# Designing an antibody against MG101

The target is the gntR-type helix-turn-helix domain of MG101, an uncharacterized transcriptional regulator from Mycoplasma genitalium.

Target sequence: AKKNQIIYRYIILKIQSFEWPANTRIFSERQLEIRFNSSRSQIRSVLATLLNKNIIRYTKNTPGYFVCKD

Starting antibody Fv, with heavy (H:) and light (L:) chains each numbered sequentially: VH: EVQLVESGGGLVKPGGSLRLSCAASGFTFSDHNMHWVRQTPEKRLEWVATIVTSENRTYFPDSVKGRFTISRDNAKNSLYLQMNSLRAEDTAVYYCARNSEDEETHLLYGMGVWGQGTTVTVSS VL: DIVMTQTPLSLSVTPGQPASISCKSSQRVRGLANIDLLNWYLQKPGQSPQLLIYYVSNRFSGVPDRFSGSGSGTDFTLKISRVEAEDVGVYYCMQDAKLPLTFGGGTKVEIK

Nothing here is measured in a laboratory: every structure and every outcome is a computer prediction.

## Trial 1

If L:Arg30→Asn + L:Ala97→Leu + L:Leu99→Trp is introduced, binding is predicted to suffer. In the starting design, our first reference, L:Arg30 rests against target Asp70, while L:Leu99 contacts target Phe18 and L:Ala97 grazes it. Two larger side chains may crowd that ring, but the mutant's placement is too uncertain to tell. The reference stays.

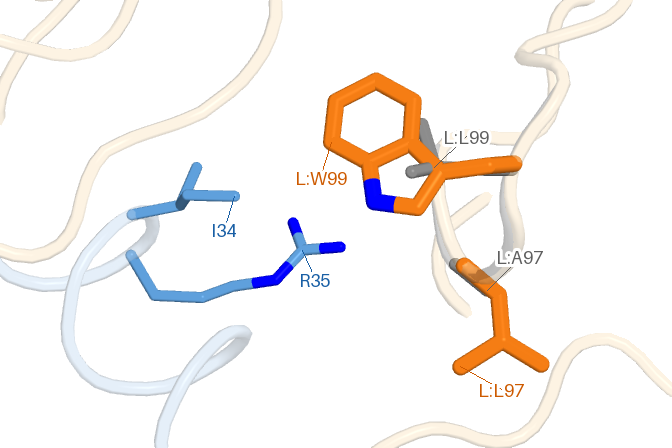
L:Ala97→Leu + L:Leu99→Trp with target Ile34 and Arg35, the old binder overlaid on the new pose (old side chains gray, new ones orange, target residues blue). In every panel, a dashed line is a polar contact in that particular model; the description keeps to bonds found in a majority of the models.

## Trial 2

Computed against the reference, H:His106→Phe + L:Ala33→Leu + L:Leu37→Tyr comes out about flat for binding. H:His106 lies against target Tyr8 and Arg9, L:Ala33 brushes target Lys53, Asn54 and Ile55, and L:Leu37 has no stable partner. The mutant has no reliable pose, so its contacts are unknown. Nothing is carried forward.

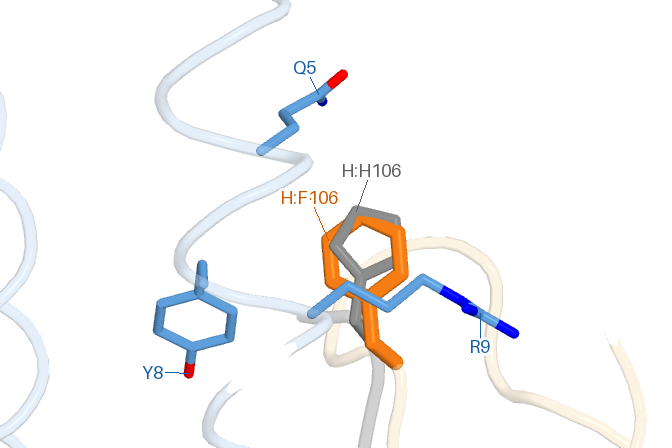
H:His106→Phe with target Gln5, Tyr8 and Arg9.

## Trial 3

Think of H:Asp31→Glu + H:Glu101→Asp as a predicted downgrade to binding. Both original residues engage target Arg9, H:Asp31 by a backbone hydrogen bond and H:Glu101 by packing and a salt bridge. Charge is conserved, so side-chain length may matter, although the mutant cannot be placed well enough to check. The reference stays.

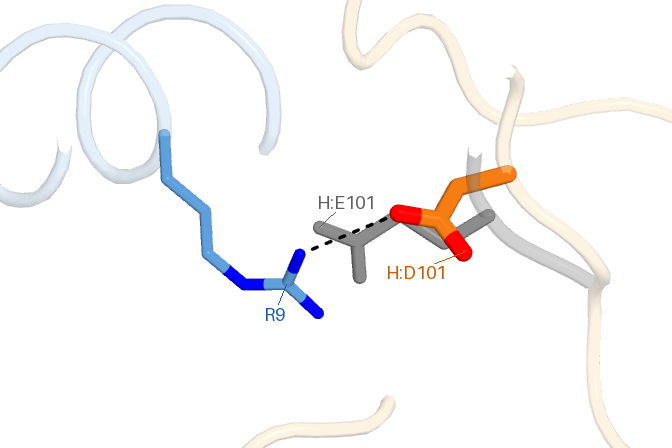
H:Glu101→Asp with target Arg9.

## Trial 4

H:His106→Phe + L:Leu32→Ile + L:Ala33→Phe seems to enhance predicted affinity. In CDR-H3, H:Phe106 keeps target Tyr8 and Arg9 and adds Gln5. In CDR-L1, L:Ile32 keeps target Ile15 but gives up Gln16 and Ile55, while L:Phe33 replaces alanine's glancing contacts with packing against target Ile12 and Ile55.

Better coverage of nonpolar surface plausibly explains the gain, though no mutation can be credited alone. This design becomes the reference.

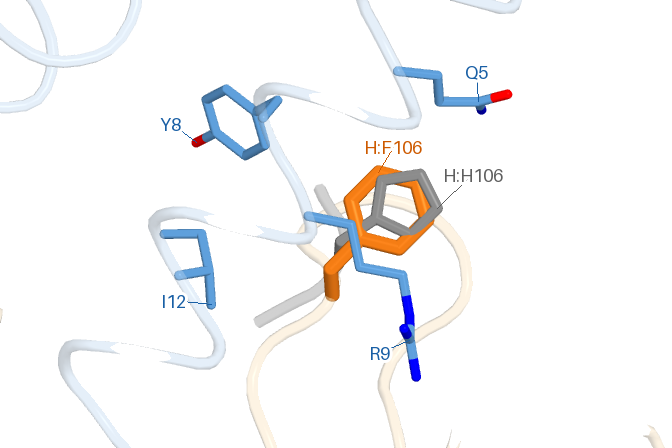
H:His106→Phe with target Gln5, Tyr8, Arg9 and Ile12.

## Trial 5

Engineered into the reference, L:Ile32→His + L:Leu99→Tyr + L:Leu101→Gly roughly preserves modelled binding. L:His32 lies against target Ile15 and Phe18, and hydrogen-bonds to the Ile15 backbone and Asp70. H:Ser54 gains hydrogen bonds to target Lys14 and Glu19. However, both mutated CDR-L3 positions lose their hold on Phe18, so gains and losses may cancel. The reference stays.

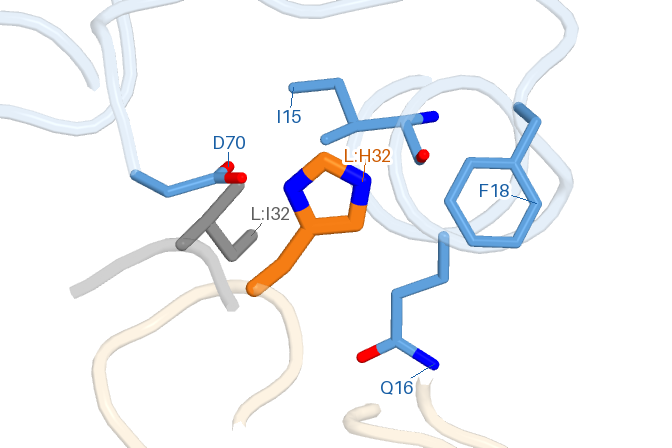
L:Ile32→His with target Ile15, Gln16, Phe18 and Asp70.

## Trial 6

If H:Val52→Leu + H:Glu55→Gly is introduced, binding is expected to stay much the same. In CDR-H2, the longer H:Leu52 keeps target Glu19 and reaches Ser17, while glycine removes the salt bridge to target Lys14. Elsewhere, L:Lys98 pairs with target Asp70 and L:Leu101 leaves target Phe18. The trade appears even, and neither mutation is kept.

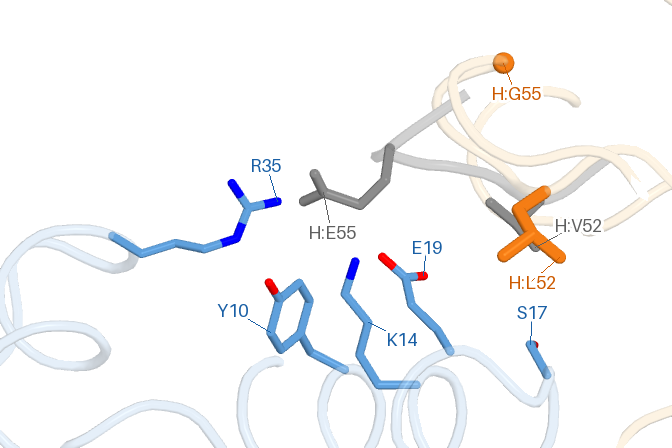
H:Val52→Leu + H:Glu55→Gly with target residues including Lys14, Ser17 and Glu19.

## Trial 7

Computed against the reference, H:Ser100→Gly + H:Tyr109→Ile is strongly negative for binding. Neither original residue touches the target consistently, and the mutant's pose is uncertain, so contacts do not explain the loss. One or both may support the shape of CDR-H3. The reference stays.

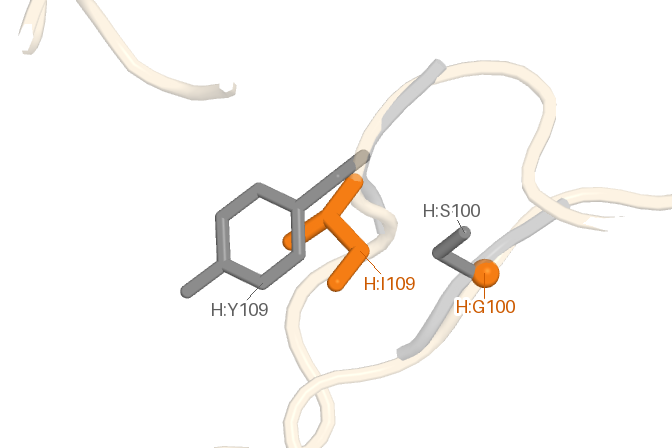
H:Ser100→Gly + H:Tyr109→Ile, with no target residue near enough to draw.

## Trial 8

Think of H:Glu55→Pro + L:Gly31→Tyr as a large downgrade to predicted binding. H:Glu55 forms a salt bridge with target Lys14, and L:Gly31 skims target Asp70. Trial 6 tolerates losing that bridge, so backbone strain from adding proline or replacing glycine, or the bulk of tyrosine, seems a likelier cause. No dependable pose confirms this. Both mutations are dropped.

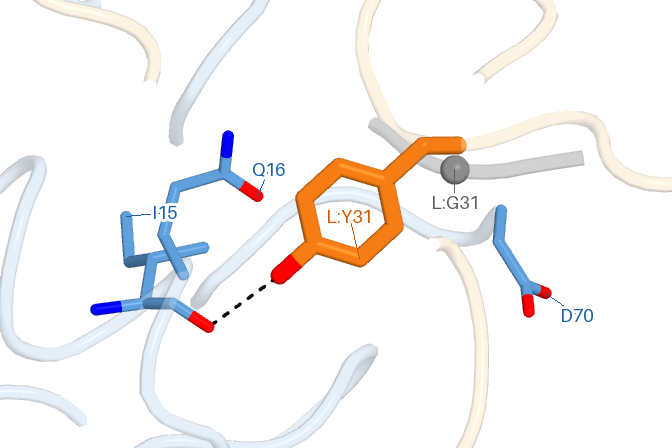
L:Gly31→Tyr with target Ile15, Gln16 and Asp70.

## Trial 9

H:Asn33→Leu + H:Asn99→Gln appears to raise computed affinity. In CDR-H1, asparagine's hydrogen bond to target Ser17 gives way to leucine packing against Leu13 and Ser17. Neither H:Asn99 nor H:Gln99 makes a lasting contact. H:Tyr59 gains a hydrogen bond to the backbone of target Glu19, and the H:Phe106 backbone gains one to target Gln16.

A nonpolar side chain may suit this helix face better, though an indirect effect of H:Gln99 is possible. Both mutations join the reference.

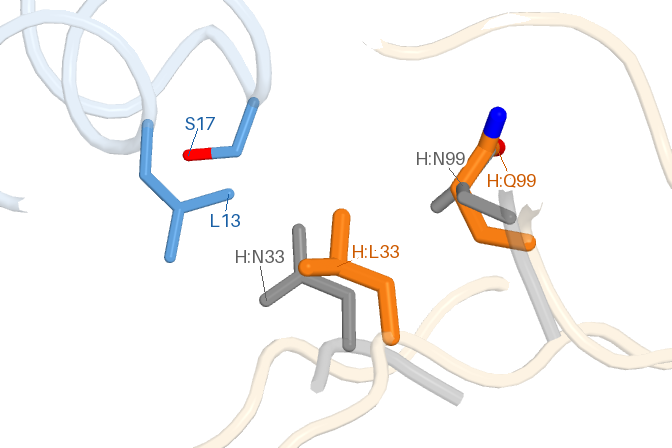
H:Asn33→Leu + H:Asn99→Gln with target Leu13 and Ser17.

## Trial 10

Engineered into the reference, H:Leu33→Phe + H:Val52→Leu tightens predicted binding. H:Phe33 keeps target Ser17 but loses Leu13, and H:Leu52 settles against target Ser17 and Glu19, which valine only brushes. The hydrogen bonds from H:Asp31 to target Arg9 and from H:Tyr59 to target Glu19 disappear.

Closer packing around Ser17 may outweigh these losses. H:Leu52 brings no net gain in trial 6, so any benefit from it may depend on the accompanying changes. This design becomes the reference.

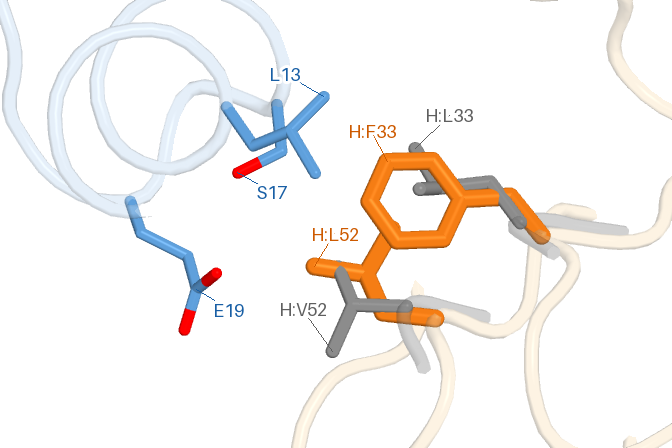
H:Leu33→Phe + H:Val52→Leu with target Leu13, Ser17 and Glu19.

## Trial 11

If H:Arg57→Lys + H:Glu104→Arg + L:Ile32→Leu is introduced, predicted binding hardly moves. H:Lys57 only grazes target Glu19, losing arginine's packing and salt bridge, and position H:104 has no steady partner with either charge. L:Ile32 contacts target Ile15, Gln16 and Ile55 in this reference; leucine adds Ile12, but H:Phe106 loses it. The contacts do not show why losing the salt bridge costs so little. The reference stays.

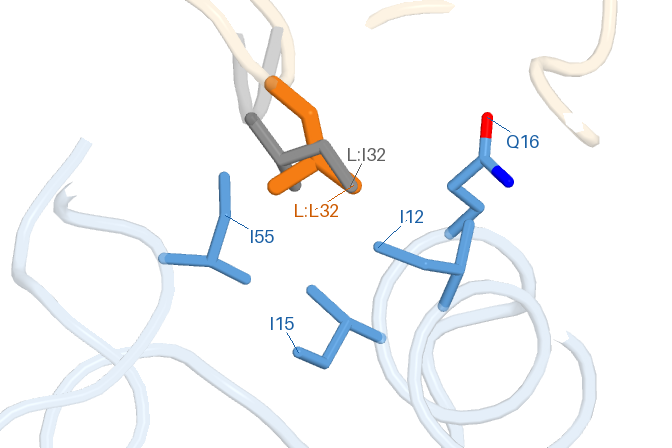
L:Ile32→Leu with target Ile12, Ile15, Gln16 and Ile55.

## Trial 12

Computed against the reference, H:Tyr59→Thr + L:Ile32→Leu is slightly negative for binding. H:Tyr59 covers target Ser17 and Phe18 and hydrogen-bonds to the Ser17 backbone, all of which the shorter threonine loses. L:Leu32 again takes over target Ile12 from H:Phe106. Since trial 11 tolerates that leucine, the missing tyrosine is the likelier cause. Neither mutation is kept.

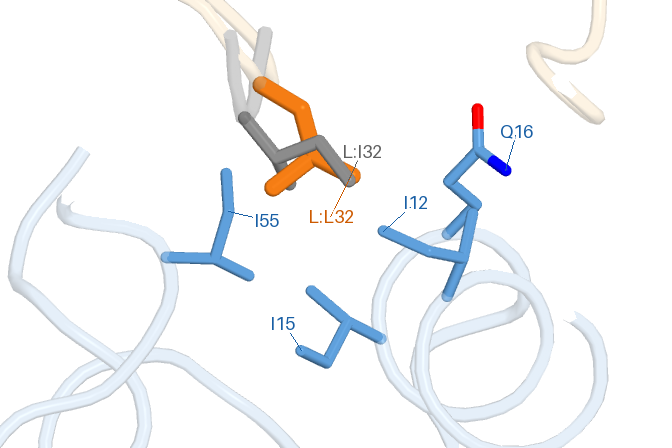
L:Ile32→Leu with target Ile12, Ile15, Gln16 and Ile55.

## Trial 13

Think of H:Phe106→His + L:Phe33→Ala, which restores two starting residues, as a predicted downgrade to binding. H:His106 keeps target Tyr8 and Arg9 and hydrogen-bonds to Gln5, but loses Ile12 and the backbone hydrogen bond to Gln16. L:Ala33 only skims target Lys53 and Ile55, where the ring had packed. Regained contacts with target Arg9 and Leu13 elsewhere apparently do not compensate. The reference stays.

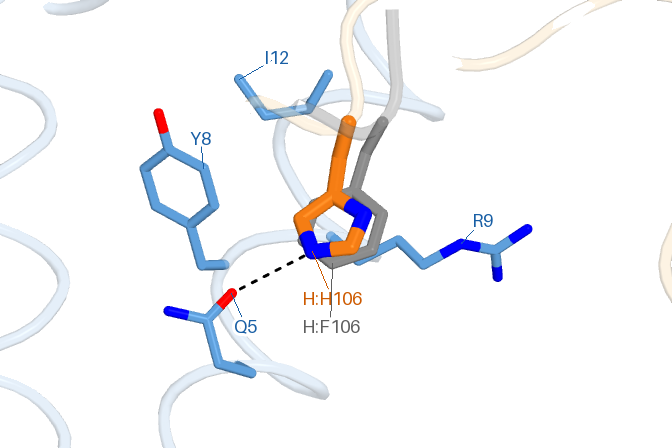
H:Phe106→His with target Gln5, Tyr8, Arg9 and Ile12.

## Trial 14

L:Ile32→Leu + L:Phe33→Ala + L:Leu37→Val seems to leave modelled affinity intact. Alanine again gives up packing against target Lys53 and Ile55, but L:Leu32 adds target Ile12, L:Lys98 pairs with target Asp70, and L:Leu101 meets target Phe18. Position L:37 still lacks a steady contact.

Set beside trial 13, this suggests that H:Phe106 matters more than L:Phe33, although the new contacts could mask a cost. The reference stays.

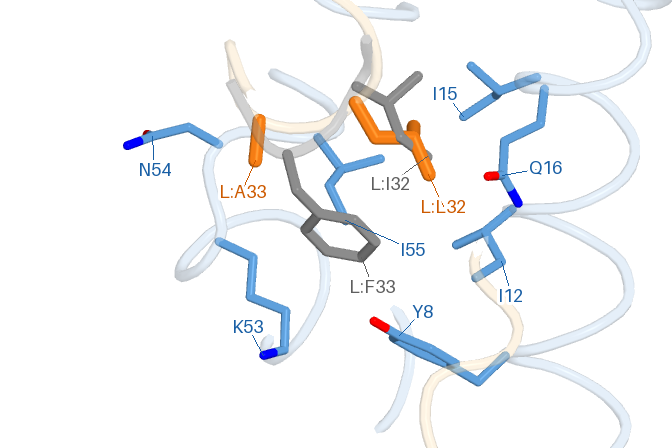
L:Ile32→Leu + L:Phe33→Ala with target residues including Ile12, Ile15, Lys53 and Ile55.

## The resulting design

The best design is the reference from trial 10: VH: EVQLVESGGGLVKPGGSLRLSCAASGFTFSDHFMHWVRQTPEKRLEWVATILTSENRTYFPDSVKGRFTISRDNAKNSLYLQMNSLRAEDTAVYYCARQSEDEETFLLYGMGVWGQGTTVTVSS VL: DIVMTQTPLSLSVTPGQPASISCKSSQRVRGIFNIDLLNWYLQKPGQSPQLLIYYVSNRFSGVPDRFSGSGSGTDFTLKISRVEAEDVGVYYCMQDAKLPLTFGGGTKVEIK

It differs from the start by H:Asn33→Phe + H:Val52→Leu + H:Asn99→Gln + H:His106→Phe + L:Leu32→Ile + L:Ala33→Phe. Its predicted binding is far better, and the modelled interface carries moderate confidence.

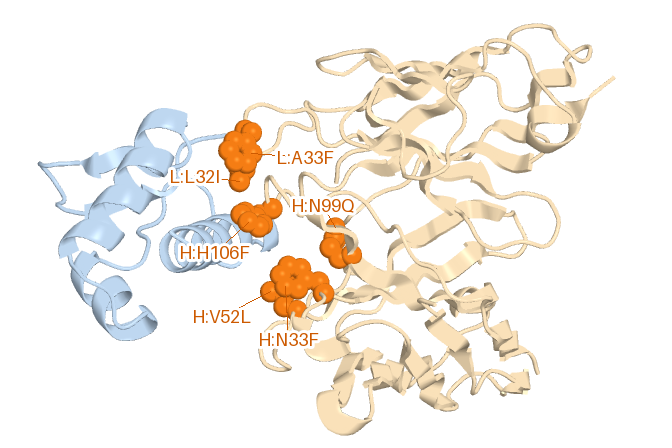
The whole final complex, with the target pale blue, the binder pale orange and side chains that differ from the start as orange spheres.

## What this target wants

The predictions favor aromatic and aliphatic side chains along the target helix from Gln5 to Ser17 and the loop that follows. Phenylalanine at H:106 covers target Gln5, Tyr8, Arg9 and Ile12, while H:Leu108 meets Leu13 and Gln16. H:Phe33, H:Leu52 and H:Tyr59 gather around target Ser17. Isoleucine or leucine at L:32 suits target Ile15 and Ile55, and L:Leu99 covers target Phe18, whereas L:Phe33 appears replaceable. Because all mutations come in groups, these individual preferences are inferences.

The favored design also pairs acidic H:Glu101 with target Arg9 and basic H:Arg57 with target Glu19, though the latter bridge seems dispensable.

The predictions most strongly disfavor H:Gly100 with H:Ile109, and H:Pro55 with L:Tyr31, so even loop positions with little target contact deserve caution. They also argue against exchanging the acids at H:31 and H:101, enlarging L:97 and L:99 while replacing L:Arg30, and giving up H:Phe106 and L:Phe33 together.